The target is a PDZ domain-containing protein from Caballeronia, and the sequence shown may be just one of its domains. The site spans a helix near the C-terminus and neighboring loops and strand.

Target: MRQDIEVGDHLLAINVEQKYNPADKAEAIGFNVRVIVTRHDGMPVRGSTLAEDSGELTGAHGPYTTVADAIAHGESWGRHFVARILGGAV

The binder is an antibody Fv. Its residues are marked HC (heavy chain) or LC (light chain) and numbered sequentially along each; unmarked residues are the target's.

Starting design: VH: EVQLVESGGVVVQPGGSLRLSCAASGFTFSDHIMSWVRQAPGKGLEWVSLITQRGGFTYYADSVKGRFTISRDNSKNSLYLQMSSLRAEDTALYYCASEKFVVNSGPSWFMDVWGKGTTVTVSS VL: DIQMTQSPSSLSASVGDRVTITCQASQVISRDLNWYQQKPGKAPKLLIYDATSLHTGVPSRFSGSGSGTDFTFTISSLQPEDIATYYCQQTYTAPWTFGPGTKVDIK

This is the structural model for those sequences.
Amino acid sequence: MRQDIEVGDHLLAINVEQKYNPADKAEAIGFNVRVIVTRHDGMPVRGSTLAEDSGELTGAHGPYTTVADAIAHGESWGRHFVARILGGAV
Amino acid sequence: EVQLVESGGVVVQPGGSLRLSCAASGFTFSDHIMSWVRQAPGKGLEWVSLITQRGGFTYYADSVKGRFTISRDNSKNSLYLQMSSLRAEDTALYYCASEKFVVNSGPSWFMDVWGKGTTVTVSS
Amino acid sequence: DIQMTQSPSSLSASVGDRVTITCQASQVISRDLNWYQQKPGKAPKLLIYDATSLHTGVPSRFSGSGSGTDFTFTISSLQPEDIATYYCQQTYTAPWTFGPGTKVDIK
């Protein structure tokens, strides 16, 4: 599952991954999310780095319960990253 | 099992250079913003630097900007701090820390895993 | 940069006492305020994030409140193992900054 969101000069590619019990791959245990941050003008986010990557995001108590929660948390990460990391670095 | 281990702290002369290392284990290193935090003897915590997951962004405290360089090698699960033009006021215990982002009652970043630190002494 | 202050710089209290520490930011930081505990000779340990949220495994006697510029950290019933220095930290915008710390001792 993927959702793209524009934030200023940046694009957030929000990717949701279903997680399964490693001991029983038939048992779904929730969702994790990963956000890829790019510029929508095609320039690198910084130097030669074309994209930044949130890594795998999970909830405080394990995978998110729903796809909607995973997307909301991914969007929150991306908006805060753009505002508080990228904004401060420029 | 989740662990950060700093190394490379020694006594150096003013104006000298030193590289600190931080080895991570027990978690996916490339998923985390990494920071250096220092604590001078008998003093409080001072944030020094951070680096984003892919190294696209680095940030420095004004006190070290232009003299220190943070870097990471995700293939080696390692974080580095290259220090140059060292001054007496850089004398401190240097911690590495991994940052985590959560949304519970609201969004936040915090420093979740800390190492034990490595001591840098800048002395003539 | 956002400057953080803490009050008091130190305090002594008896076991069972309610202890309150305040932290103030130089500008509005929403709820992006963390509290760390550092025991002598140890690395800091996260207690509270997002002003009010307890980190996993942190005893319920610890709590945080506030938003904007003024924040409060409370130990409802001081225990002997709570002897430490407590730091606030803002993560509203880089660079992250810590308060100067509050040393808590037992009488």
């Amino acid at each position: 599952m993927r959702q793209d969101i524009e934030v200023g000069d940046h694009l957030l590619a929000i990717n949701v991954e279903q997680k399964y019990n490693p001991a029983d791959k038939a048992e779904a245990i929730g969702f994790n999310v990963r956000v890829i941050v790019t510029r929508h003008d095609g320039m690198p986010v910084r130097g030669s780095t074309l994209a930044e990557d949130s890594g795998e995001l999970t909830g405080a108590h394990g995978p998110y319960t729903t796809v909607a929660d995973a997307i909301a948390h991914g969007e929150s990460w991306g908006r805060h990253f753009v505002a508080r990391i990228l904004g401060g670095a420029v | 099992e989740v662990q950060l281990v700093e190394s490379g702290g020694v006594v150096v002369q003013p104006g000298g250079s030193l590289r600190l290392s931080c080895a991570a284990s027990g978690f996916t290193f490339s998923d985390h913003i990494m920071s250096w935090v220092r604590q001078a003897p008998g003093k409080g915590l001072e944030w020094v630097s951070l680096i984003t997951q892919r190294g696209g962004f680095t940030y420095y405290a004004d006190s070290v900007k232009g003299r220190f360089t943070i870097s990471r090698d995700n293939s080696k699960n390692s974080l580095y701090l290259q220090m140059s033009s060292l001054r007496a006021e850089d004398t401190a215990l240097y911690y590495c820390a991994s940052e985590k982002f959560v949304v519970n009652s609201g969004p936040s970043w915090f420093m979740d895993v800390w190492g034990k630190g490595t001591t840098v002494t800048v002395s003539s | 940069d956002i400057q953080m202050t803490q009050s008091p710089s130190s305090l002594s209290a008896s076991v069972g006492d309610r202890v309150t520490i305040t932290c103030q930011a130089s500008q509005v930081i929403s709820r992006d305020l963390n509290w760390y505990q550092q025991k002598p000779g140890k690395a800091p340990k996260l207690l509270i994030y997002d002003a009010t949220s307890l980190h996993t495994g942190v005893p319920s006697r610890f709590s945080g409140s506030g938003s904007g510029t003024d924040f409060t950290f409370t130990i409802s019933s001081l225990q002997p193992e709570d002897i430490a220095t407590y730091y606030c930290q803002q993560t509203y915008t880089a660079p992250w900054t810590f308060g100067p710390g509050t040393k808590v001792d037992i009488k």

Every structure and binding outcome here is computed, and none is measured.

## Variant 1: HC 101 and 103

In CDR-H3, HC Phe101 packs against Trp77, while HC Val103 touches His73 and hydrogen-bonds to it through its backbone. What do HC F101I and V103L do?

Result: The variant is expected to be a much weaker binder. No reliable pose emerges. Losing aromatic packing may matter, but the changes cannot be separated.

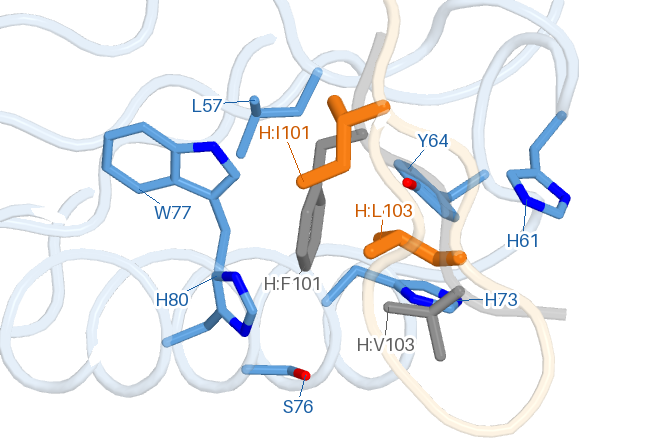
HC F101I and V103L near His73 and Trp77, with old side chains gray, new ones orange and target residues blue. In every panel, a dashed line is a polar contact in that particular model; a bond that most other predictions lack is treated as absent in the text.

## Variant 2: HC 33 and LC 32

HC Ile33 has no stable contact, and LC Asp32 forms a salt bridge with Arg84. How do HC I33F and LC D32E fare?

Result: By the score, the pair is far inferior. Its placement is uncertain; the ring may crowd the interface, or the longer acid may misalign the bridge.

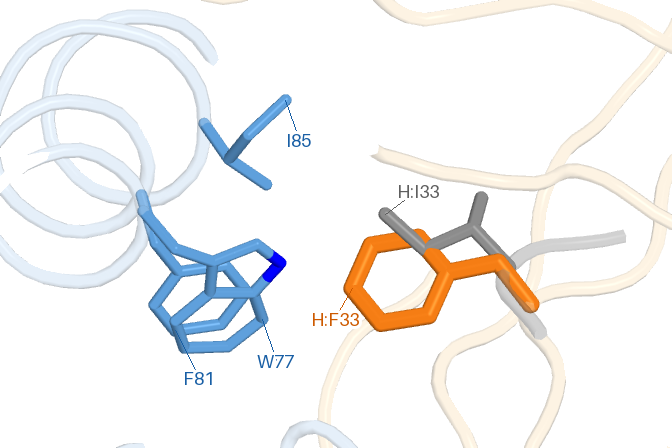
HC I33F with Trp77, Phe81 and Ile85.

## Variant 3: HC 52 and 57

In CDR-H2, HC Thr52 hydrogen-bonds to Glu52 and touches Phe81, while HC Phe57 lies against Val45, Arg46 and Leu86. What follows from HC T52I and F57W?

Result: A much weaker binder is expected. No dependable pose is found, perhaps because isoleucine lacks the hydroxyl or tryptophan is too bulky.

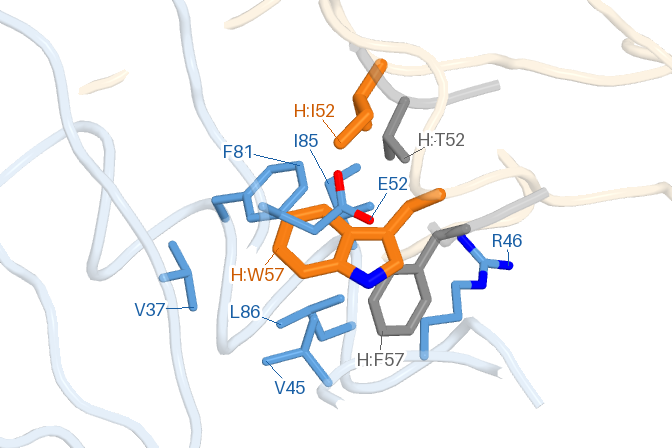
HC T52I and F57W among Arg46, Glu52, Phe81 and Leu86.

## Variant 4: HC 58 and 101

HC Thr58 grazes Arg46, and HC Phe101 rests on Trp77. What happens with HC T58D and F101L?

Result: This variant is far inferior by the score. Its pose is unresolved. The missing ring is again a suspect, though the added charge could contribute.

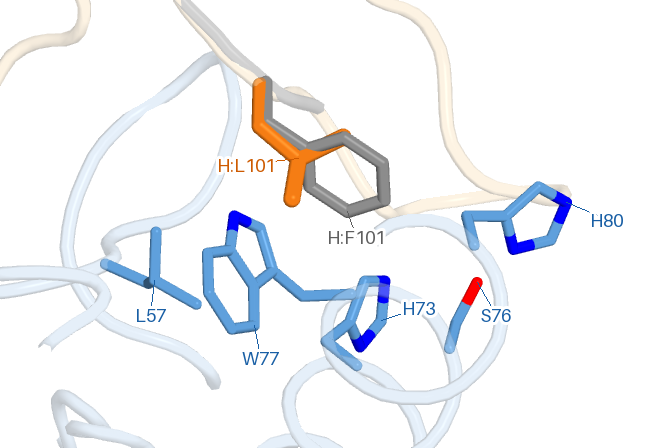
HC F101L overlaid on the working design's pose, beside Trp77 and His80.

## Variant 5: HC 32 and 57

HC His32 makes no lasting contact, while HC Phe57 touches Val45, Arg46 and Leu86. How do HC H32Y and F57T compare?

Result: The variant is expected to be a much stronger binder and becomes the working design. HC Thr57 stays against Arg46 and adds a hydrogen bond to Glu52. Nearby, the backbones of HC Gly56 and HC Thr58 bond to Thr49 and Arg46, and HC Tyr59 packs on Arg46. Losses include the salt bridge from HC Asp31 to Arg34.

A small polar side chain may let CDR-H2 settle against these charged residues. HC Tyr32 makes no stable contact, but an indirect contribution remains possible.

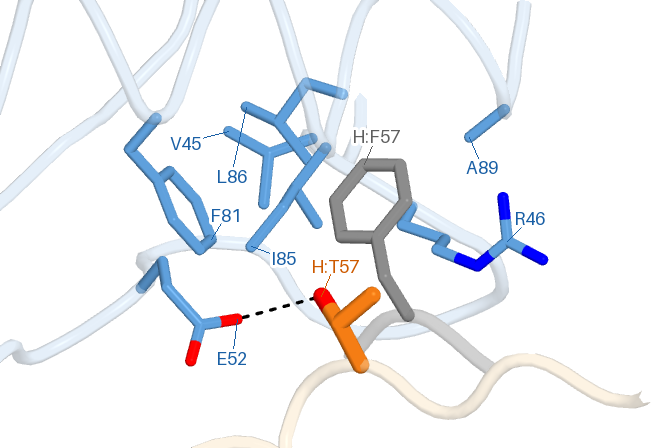
HC F57T with Val45, Arg46, Glu52 and Leu86.

## Variant 6: LC 95

LC Pro95, in CDR-L3, has no consistent target contact. What does LC P95S do?

Result: It is far inferior by the score. Serine makes no stable contact either, but the pose moves, and losses include the packing of HC Trp109 on Ile85. Proline's rigid ring probably holds the loop in shape.

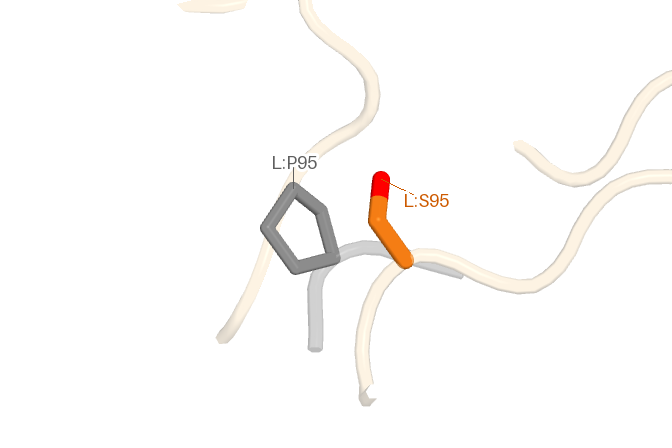
LC P95S, with no target residue close enough to draw.

## Variant 7: HC 31 and 33

HC Asp31 touches Glu56 and hydrogen-bonds to its backbone despite their like charges. HC Ile33 brushes Phe81 and Ile85. What comes of HC D31E and I33V?

Result: A weaker binder is expected. HC Glu31 loses the bond but keeps the repulsion, and HC Val33 makes no stable contact. The bond from HC Gln53 to Ser54 also goes. Either altered length could be responsible.

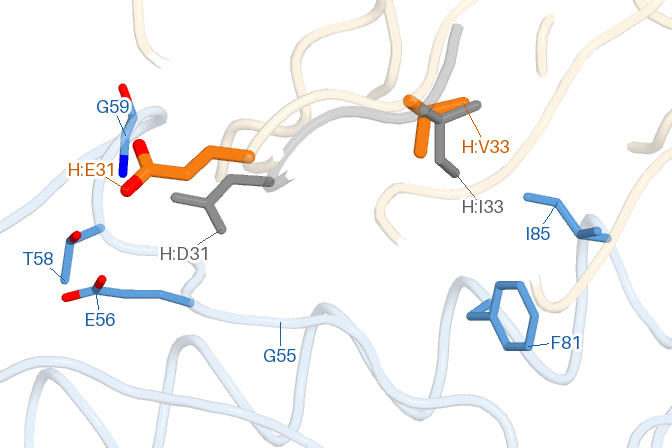
HC D31E and I33V with Glu56, Phe81 and Ile85.

## Variant 8: LC 32

LC Asp32 pairs with the positive charge of Arg84. How does LC D32Y fare?

Result: The score rates it far inferior. No trustworthy pose remains. Neutral, bulky tyrosine cannot form the salt bridge, which likely anchors the light chain.

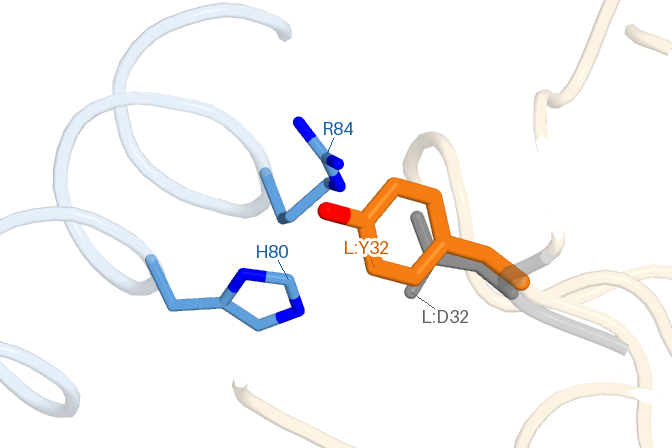
LC D32Y overlaid on the working design's pose, near His80 and Arg84.

## Variant 9: HC 101

HC Phe101 now packs against His73, Ser76, Trp77 and His80. What does HC F101I do alone?

Result: Isoleucine is expected to give a much weaker binder. The complex cannot be placed reliably. A flat ring probably covers this aromatic-rich helix face better than a branched chain, consistent with variants 1 and 4.

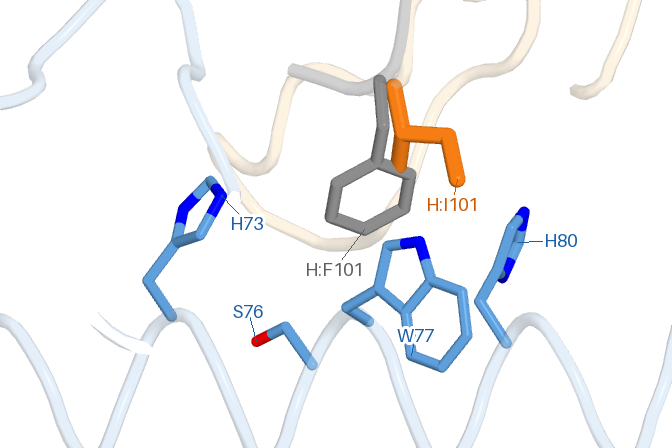
HC F101I overlaid on the working design's pose, beside His73, Ser76, Trp77 and His80.

## Variant 10: HC 32 and 33

HC Tyr32 has no stable contact, and HC Ile33 lightly touches Phe81 and Ile85. What is the effect of HC Y32S and I33L?

Result: Together they are far inferior by the score. The pose is uncertain. Such sparse contacts explain little, though either change might reshape CDR-H1.

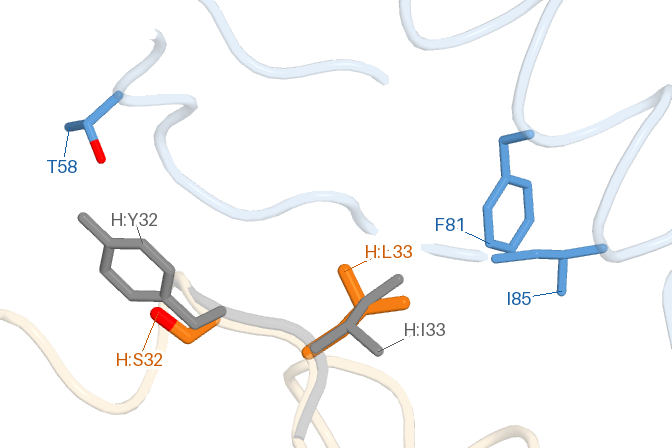
HC Y32S and I33L overlaid on the working design's pose, near Phe81 and Ile85.

## Variant 11: HC 57

HC Thr57 packs on Arg46 and hydrogen-bonds to Glu52. What happens with HC T57K?

Result: The expectation is a much weaker binder. No convincing pose appears. Lysine could in principle pair with Glu52, but it may be too long and be repelled by Arg46.

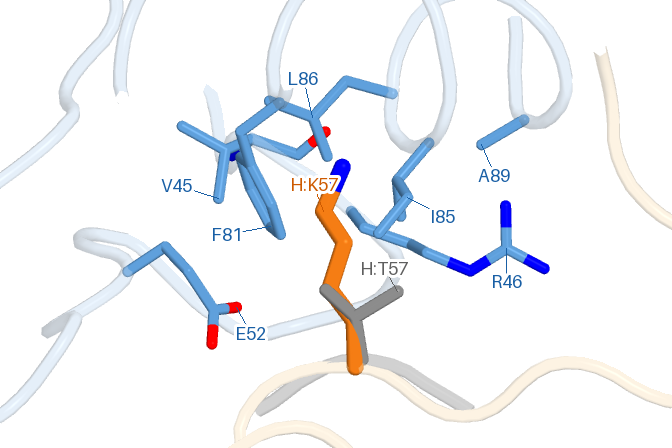
HC T57K overlaid on the working design's pose, with Arg46 and Glu52.

## Variant 12: HC 57

With HC Thr57 still contacting Arg46 and Glu52, how does HC T57W compare?

Result: Tryptophan is far inferior by the score. It yields no reliable pose. Taken with phenylalanine and lysine, this suggests the position favors a compact side chain.

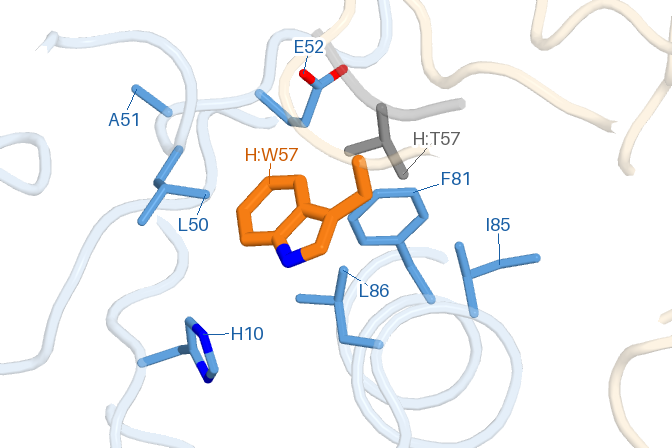
HC T57W near Glu52, Phe81 and Ile85.

## Variant 13: HC 58 and 105

HC Thr58 bonds to Arg46 through its backbone, while HC Ser105 has no lasting contact. What do HC T58P and S105L do?

Result: This pair is expected to make a much weaker binder. HC Pro58 only grazes Arg46, HC Leu105 gains no stable contact, and a backbone bond from HC Val103 to His61 disappears. Proline may distort CDR-H2, though leucine could share the blame.

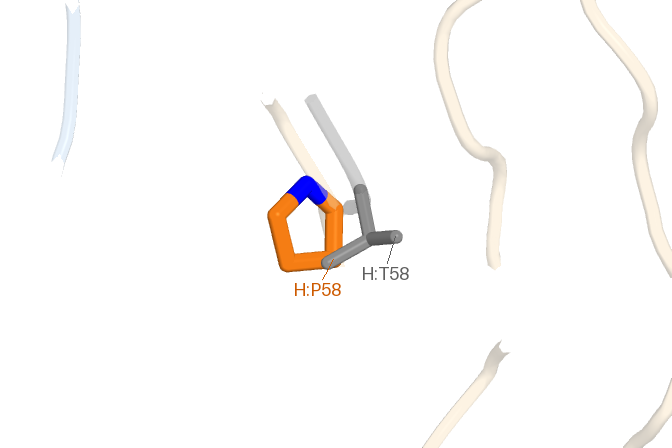
HC T58P, with no target residue close enough to draw.

## Variant 14: HC 52 and 59

HC Thr52 bonds to Glu52 and touches Phe81. HC Tyr59 packs on Arg46 and Ile85 and hydrogen-bonds to both. What follows from HC T52Y and Y59F?

Result: By the score, the variant is far inferior. Its pose is unresolved. Crowding at HC 52 or the missing hydroxyl at HC 59 could explain this.

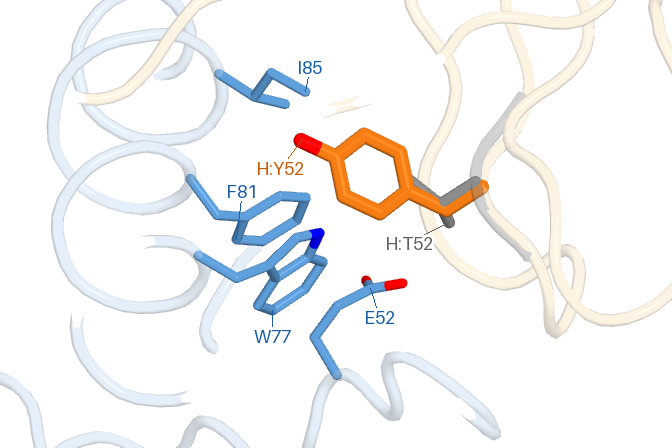
HC T52Y overlaid on the working design's pose, with Glu52 and Phe81.

## Variant 15: HC 58

HC Thr58 holds Arg46 with a backbone hydrogen bond. How does HC T58I fare?

Result: It is expected to be a stronger binder and becomes the working design. HC Ile58 has no stable target contact, but HC Tyr59 gains a bond to the Gly88 backbone and HC Asp31 packs on Gly55. The benefit is probably indirect, through loop positioning. The Arg46 bond and the bond from HC Val103 to His61 both go, so their loss alone is unlikely to explain variant 13.

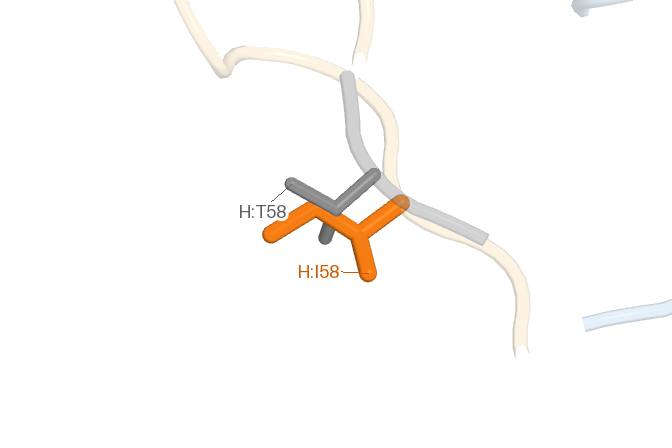
HC T58I, with no target residue close enough to draw.

## Variant 16: HC 33

HC Ile33 now packs against Ile85. What does HC I33A do?

Result: Alanine is far inferior by the score. The contact vanishes, the pose shifts, and HC Thr57 and HC Tyr59 lose interactions with Arg46. Isoleucine likely fills a space that steadies the interface.

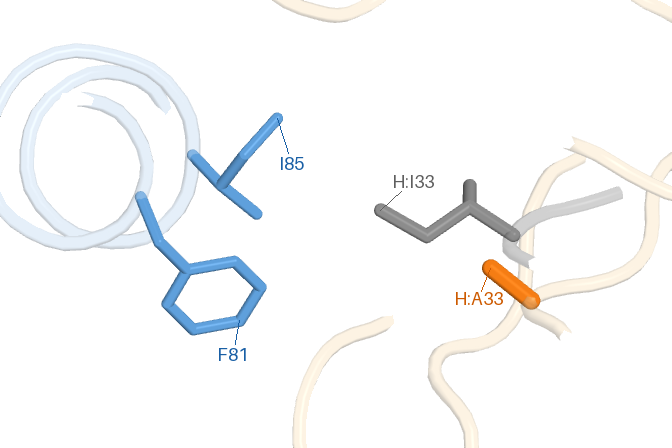
HC I33A with Phe81 and Ile85.

## Variant 17: HC 103

HC Val103 rests against His73 and Ser76. What happens with HC V103T?

Result: The variant is about level by the score, and the working design keeps valine. Similarly shaped threonine still packs on His73 and adds a hydrogen bond to it, perhaps offsetting the lost Ser76 contact.

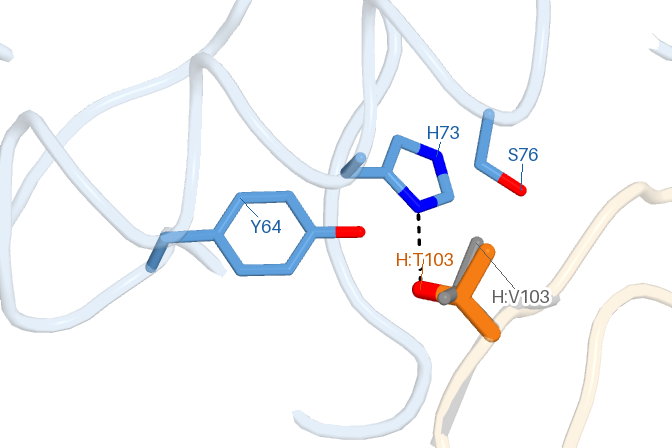
HC V103T with Tyr64, His73 and Ser76.

## The final design

The best design overall is variant 15, carrying HC H32Y, F57T and T58I. It has a confidently modelled interface and is expected to be a much stronger binder than the start.

Final design: VH: EVQLVESGGVVVQPGGSLRLSCAASGFTFSDYIMSWVRQAPGKGLEWVSLITQRGGTIYYADSVKGRFTISRDNSKNSLYLQMSSLRAEDTALYYCASEKFVVNSGPSWFMDVWGKGTTVTVSS VL: DIQMTQSPSSLSASVGDRVTITCQASQVISRDLNWYQQKPGKAPKLLIYDATSLHTGVPSRFSGSGSGTDFTFTISSLQPEDIATYYCQQTYTAPWTFGPGTKVDIK

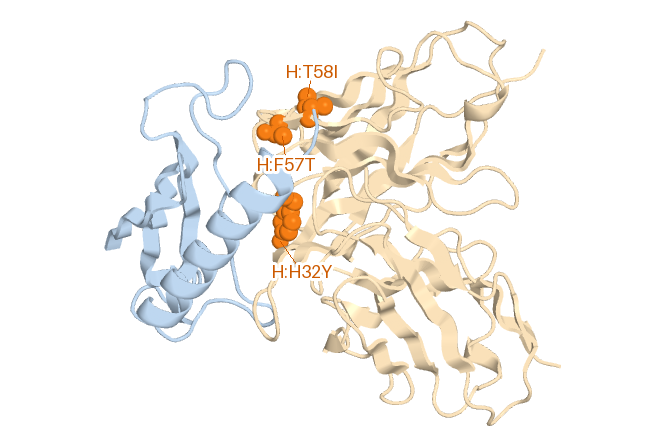
The whole final complex, with the target pale blue, the binder pale orange and side chains that differ from the start as orange spheres.

## What this target wants

Along the helix, the predictions favor aromatic and hydrophobic packing: HC Phe101 over His73 to His80, and HC Ile33 against Ile85. HC Trp109 and LC Trp96 also cover this helix, though neither is varied. HC 103 accepts valine or threonine.

Around the charged residues, they favor short polar side chains: LC Asp32 for Arg84, and HC Thr52 and HC Thr57 for Glu52. HC Tyr59 links Arg46 to the backbone of Ile85 and Gly88, while HC Asp31 bonds to the backbone of Glu56. Support for HC 31, 52 and 59 comes only from paired changes.

Away from direct contact, the predictions favor HC Ile58 and LC Pro95, probably for loop shape. They disfavor long or bulky side chains at HC 57, an aliphatic replacement for the ring at HC 101, trimming HC 33 to alanine, and giving up the charge at LC 32.